The surface we are looking at is a patch of strands and loops, with a little helix, on a pectinesterase catalytic domain-containing protein from lamiids. Our sequence may be just one domain of that protein. Covering the patch is a 126-residue nanobody, with its three binding loops, CDR1, CDR2 and CDR3.

Here is the target: MQRQFFRDCEIYGTIDFICGDATAVFQNCLIEARTPMAKQYNTITAQHREAEDVESGIVLQNCTIKATHDLEKLNNVTTYLGRPWGIFSRTVIMESYIDTLIDPRGWVEWIESTNKSAVSRRPYYLEYKNRGPGAVTKGRVTWASVTTDPNIASNFTVRQFIKGGEWIPANIPRYLDLS

And here is the starting binder: QVQLQESGGGLVQAGGSLRLSCAASERISSFNTIGWFRQGPGKEREFAAAIYTYVNITYYADSVKGRFTISRDNDKNTVYLQMNSLKPDDTAVYYCAASTSNNIDLYNKPGAYDYWGQGTQVTVSS

Every structure and outcome you will meet is a computer prediction, and none has been checked at the bench. Residues are numbered sequentially along each chain, with no antibody numbering scheme. At each step, a script makes substitutions in the best binder so far, which we call the baseline.

## Step 1: R27K and D105E

There is reason to expect that R27K with D105E makes binding much weaker. In the baseline, CDR1's R27 sits near the target's R122, positive against positive, and CDR3's D105 hydrogen bonds to the target's T147 and T148. The variant has no reliable placement. Both charges are preserved, so perhaps glutamate is too long for those threonines, but we cannot separate the substitutions. We keep neither.

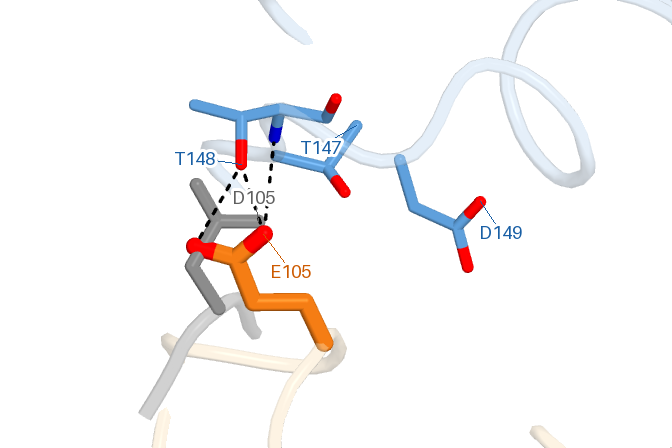
D105E beside target T147, T148 and D149, with the old side chain gray, the new one orange and the target's residues blue. Here and below, any dashes link polar atoms that lie close in one sampled model; the text goes by what most predictions agree on, which may be fewer bonds.

## Step 2: Y52W and I57H

If Y52W and I57H, both in CDR2, are tested, they should come out behind the baseline. Y52 hydrogen bonds to the target's Y124 and leans on its I152; tryptophan instead meets L126 and S145. Histidine at 57 retains the target's I152 but loses N151. The binder's N32 gains hydrogen bonds while its Y54 loses some. Either extra bulk at 52 or polarity at 57 could be the cost, and the baseline stands.

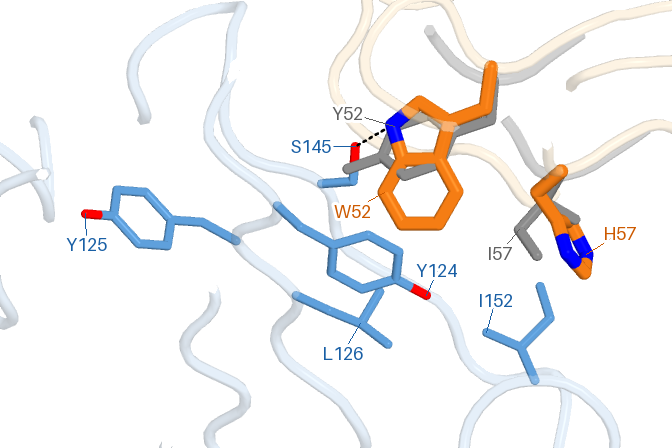
Y52W and I57H near target Y124, L126, S145 and I152, with the old binder laid onto the new pose.

## Step 3: V55N and N103W

Next, V55N with N103W: predicted binding goes down sharply. V55 in CDR2 only grazes the target's N155, and N103 in CDR3 rests against its V146. Afterward, no trustworthy complex emerges. Valine's nonpolar character may be missed, or tryptophan may not fit, but we have no new contacts to tell us. Both are dropped.

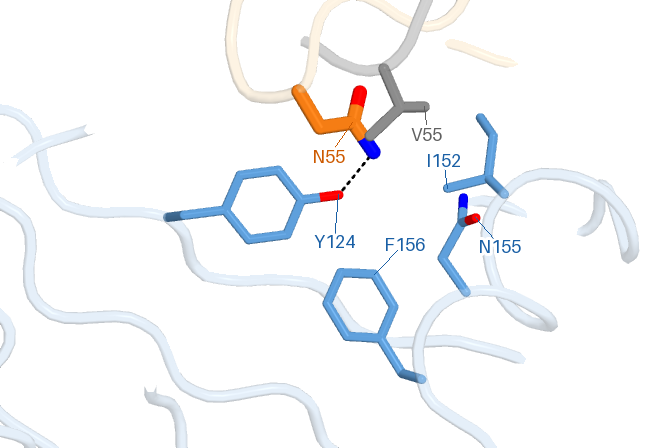
V55N with target Y124, I152, N155 and F156.

## Step 4: Y52N

The binder is now modified through Y52N, and its predicted affinity rises. Asparagine gives up tyrosine's contacts with the target's Y124 and I152 and just brushes S145. The binder shifts: its N32, in CDR1, now hydrogen bonds to the target's S145 and the backbone of T142 and A144. Its R27 leaves the target's R122, and its Y54 lets go of R49 and R90.

Those same gains and losses appeared in step 2, so they cannot be the whole explanation. Plausibly, a small residue at 52 lets this arrangement settle more comfortably. We carry Y52N forward.

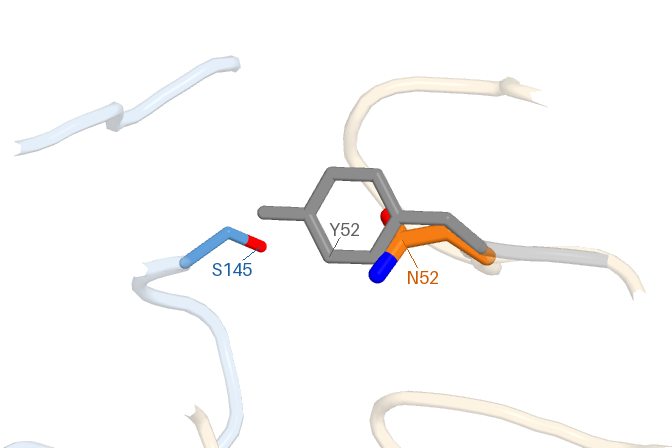
Y52N beside target S145, with the old binder laid onto the new pose.

## Step 5: D105N

We have reason to expect that D105N weakens binding. Aspartate engages the target's T147 and T148, including the T148 backbone. Asparagine, in a different pose, holds T147 and reaches the V146 backbone, but loses T148. The two side chains are nearly the same size, which suggests that the carboxylate matters, accepting hydrogen bonds through both oxygens. D105 stays.

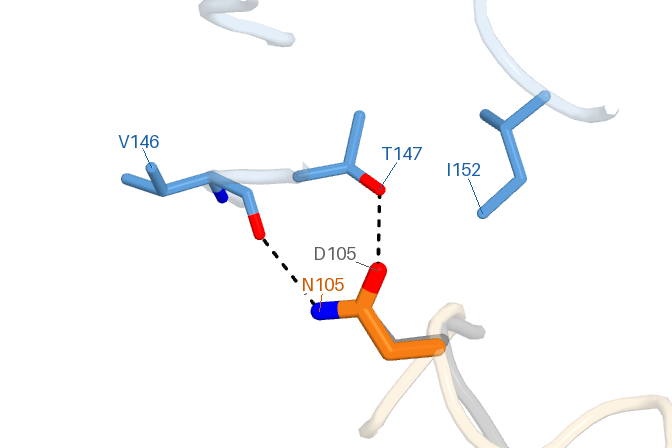
D105N near target V146, T147 and I152, with the old binder laid onto the new pose.

## Step 6: I57D and N102H

Put to the test, I57D with N102H should finish far behind the baseline. I57 lies against the target's I152, while CDR3's N102 hydrogen bonds to the target backbone at T137, R140 and V146. The variant cannot be positioned with confidence. A charge beside isoleucine could be costly, and so could a ring in place of a compact amide. We discard both.

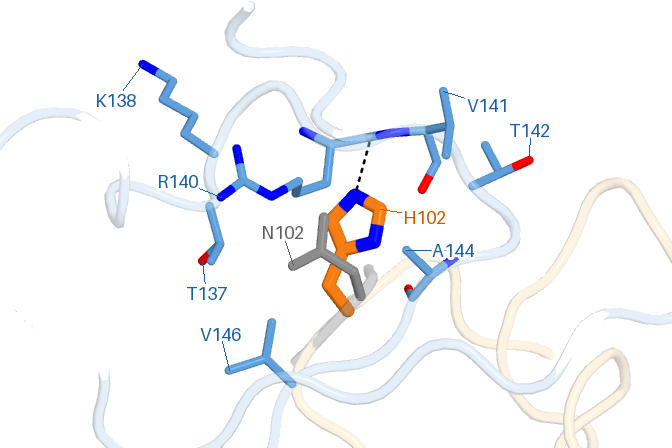
N102H among target T137, R140, V141, T142, A144 and V146.

## Step 7: Y54F and N103Y

Take note of Y54F with N103Y: computed binding goes up. In CDR2, Y54 touches the target's R122, P123 and W143, whereas phenylalanine keeps only W143. At 103, a glancing touch on the target's V146 becomes real packing, with a hydrogen bond to T137. The binder's N102 also trades backbone partners, from T137 and R140 to V141 and A144. Shedding a hydroxyl at 54 or adding a ring at 103 might help. Both enter the baseline.

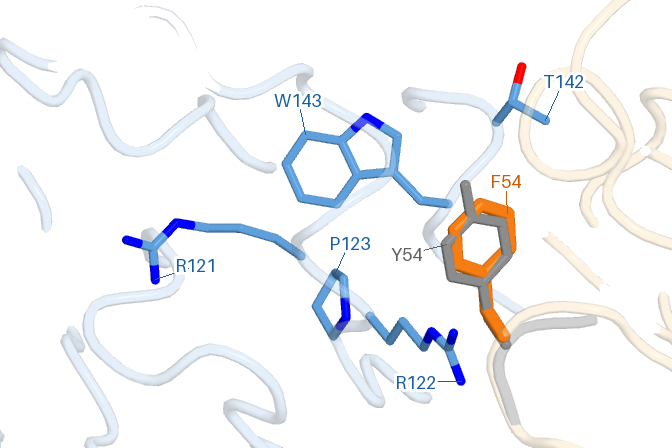
Y54F with target R121, R122, P123, T142 and W143.

## Step 8: R27Y and T100W

With R27Y and T100W, the modelled affinity falls steeply. R27 lies against the target's V119, but tyrosine finds no lasting partner. In CDR3, tryptophan at 100 presses on the target's T142, which threonine only skims. The binder's S29, T53 and F54 even gain contacts with the target's R122. These contacts do not explain so large a drop, and we keep the baseline.

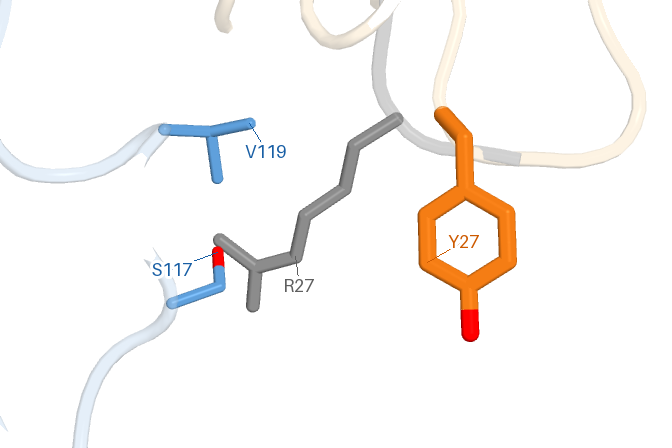
R27Y near target S117 and V119.

## Step 9: F54W and V55I

There are grounds to expect that F54W with V55I strengthens binding. Tryptophan spreads from the target's W143 across P123 and R122, and isoleucine keeps valine's contact with Y124 while losing S145. The binder's N52 now hydrogen bonds to the target's S145, and its T53 backbone to R122. A broad ring seems suited to proline, tryptophan and the flat face of arginine, though the pair shares the credit. We adopt both.

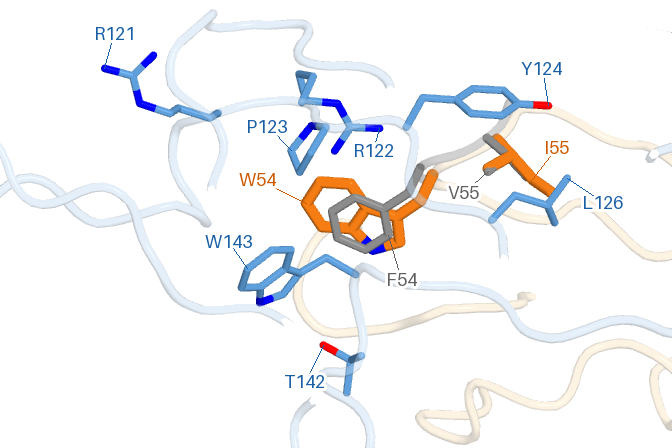
F54W and V55I against target R122, P123, Y124 and W143.

## Step 10: I28T

If I28T is tested, it should come out level with the baseline. Neither isoleucine nor threonine at this CDR1 position holds a persistent contact with the target, so the added polarity presumably has nothing to act on. We keep I28.

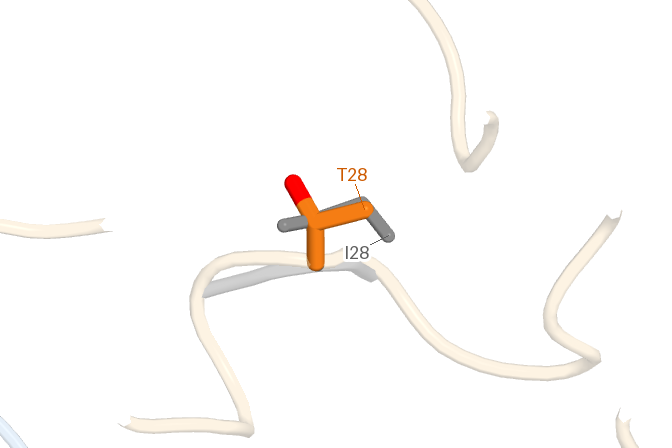
I28T, with no target residue close enough to draw.

## Step 11: S30Y

On to S30Y, also in CDR1: predicted binding stays put. Tyrosine, like serine, scarcely reaches the target's T142. The target's R122 loses its hydrogen bond with the binder's T53, but also escapes the like charge of framework residue R72. Those effects may cancel, and the baseline is unchanged.

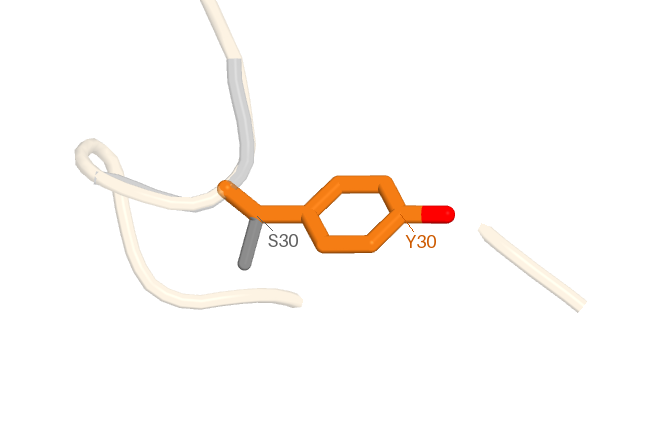
S30Y, with no target residue near enough to be shown.

## Step 12: Y103F and I104L

Here the binder changes through Y103F and I104L, and its predicted affinity falls. Phenylalanine retains the target's V146 but loses T137. Leucine, like isoleucine, sits against the target's S145 and T147 and pairs its backbone with V146. The missing hydroxyl could matter, or leucine's different branching could fit less snugly. Neither goes forward.

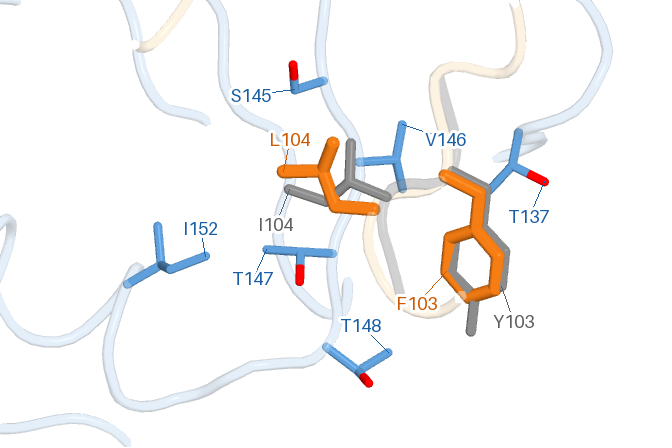
Y103F and I104L with target T137, S145, V146 and T147.

## Step 13: I28T and Y103N

We can expect I28T with Y103N to make binding neither stronger nor weaker. Position 28 remains out of contact, and asparagine at 103 loses the target's T137 and most of its hold on V146. Since I28T alone is neutral, Y103 appears dispensable here. That hints, without proof, that position 54 drives step 7 and position 104 drives step 12. The baseline stands.

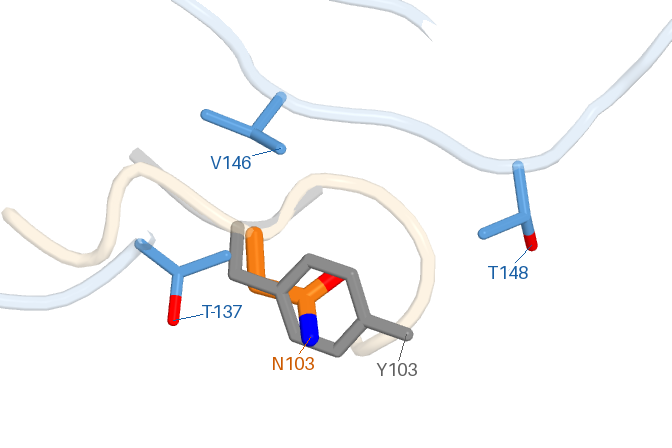
Y103N near target T137, V146 and T148.

## Step 14: Y59I

In a test, Y59I should land far behind the baseline. Y59, in CDR2, has only a faint contact with the target's I152, yet with isoleucine there is no dependable pose. So light a contact does not account for that. The ring may support the binder's own structure, and we retain it.

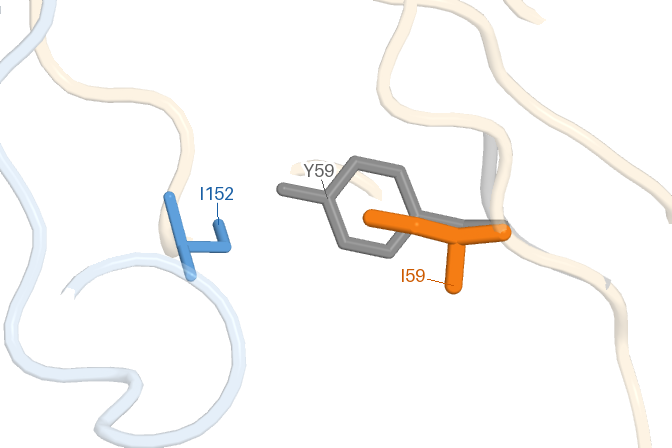
Y59I near target I152, with the variant laid onto the earlier design's pose.

## Step 15: W54Y and D105N

Consider W54Y with D105N: computed binding goes down a long way. W54 covers the target's R122, P123 and W143, and D105 grips its T147 and T148. With both replaced, no convincing complex forms. D105N is already unfavorable alone in step 5, and a smaller ring at 54 may compound the loss. We keep neither.

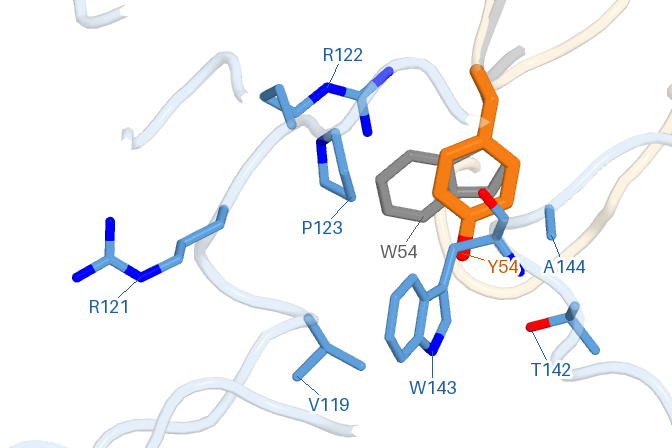
W54Y near target R122, P123 and W143, with the variant laid onto the earlier design's pose.

## Step 16: I28T and N108Y

When the binder takes on I28T and N108Y, its modelled affinity holds steady. Neither position 28 nor position 108, in CDR3, engages the target consistently, before or after, which probably explains the indifference. The binder's D105 loses some packing against the target's T148 but keeps its hydrogen bonds. The baseline remains.

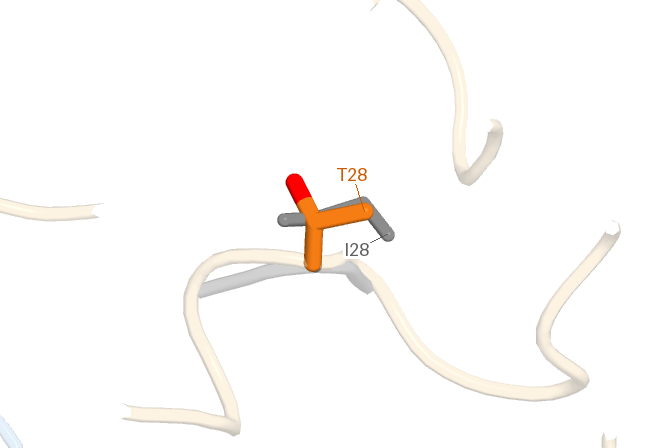
I28T, with no target residue within drawing range.

## Step 17: N56R and N102Q

There is reason to expect that N56R with N102Q makes binding weaker. In CDR2, N56 hardly meets the target's E52; arginine forms a salt bridge there, but also approaches the positive R122, which loses contact with the binder's T53 and W54. Glutamine at 102 keeps the target's R140 and V146 but loses the V141 backbone. Repulsion or the longer amide may outweigh the salt bridge. Both are left behind.

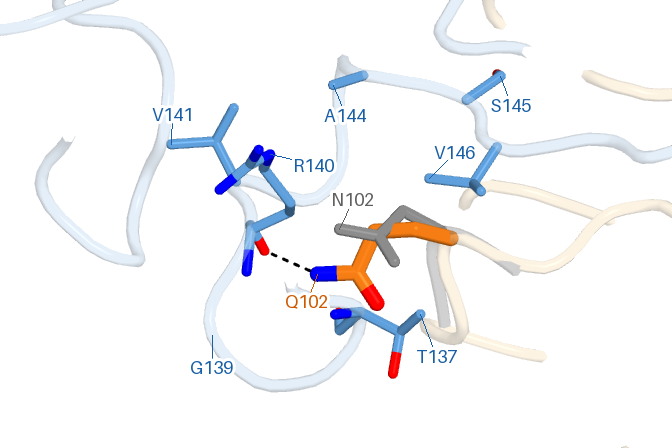
N102Q with target R140, V141, A144 and V146.

## What this surface wants

Our best design comes from step 9 and carries Y52N, Y54W, V55I and N103Y. It is predicted to bind far better than the start, with a confidently modelled interface.

Here is its sequence: QVQLQESGGGLVQAGGSLRLSCAASERISSFNTIGWFRQGPGKEREFAAAINTWINITYYADSVKGRFTISRDNDKNTVYLQMNSLKPDDTAVYYCAASTSNYIDLYNKPGAYDYWGQGTQVTVSS

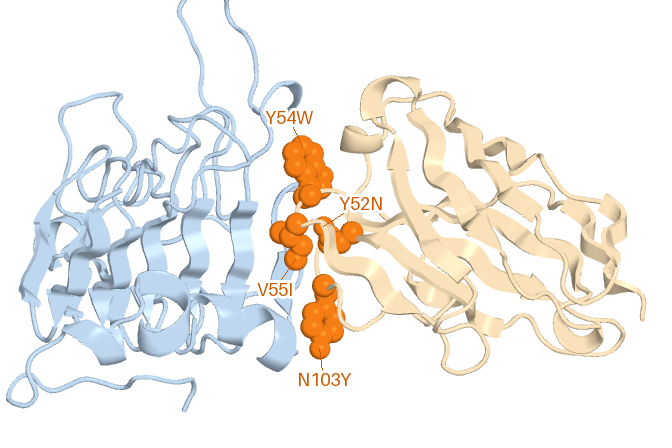
The final complex, with the target pale blue, the binder pale orange and the side chains that differ from the start as orange spheres.

So what do the predictions favor? In CDR3, they favor backbone pairing of N102 and I104 with the target's V146. They prefer a short amide at 102 for the target's R140 and V141 backbone, isoleucine at 104 against S145 and T147, and aspartate at 105 for T147 and T148. Position 103 accepts tyrosine or asparagine.

In CDR2, they favor a small polar residue at 52, joining the binder's N32 at the target's S145, and a broad aromatic at 54 over R122, P123 and W143. Nonpolar side chains at 55 and 57 suit the target's Y124 and I152, and tyrosine should stay at 59. Several of these preferences rest on paired substitutions and remain tentative.

The substitutions tried at 28, 30 and 108 offer no predicted gain. Finally, the predictions caution against bulk at 52, neutralizing D105 and, less certainly, enlarging 100 or 102, making 55 or 57 polar, or bringing more positive charge toward the target's R122.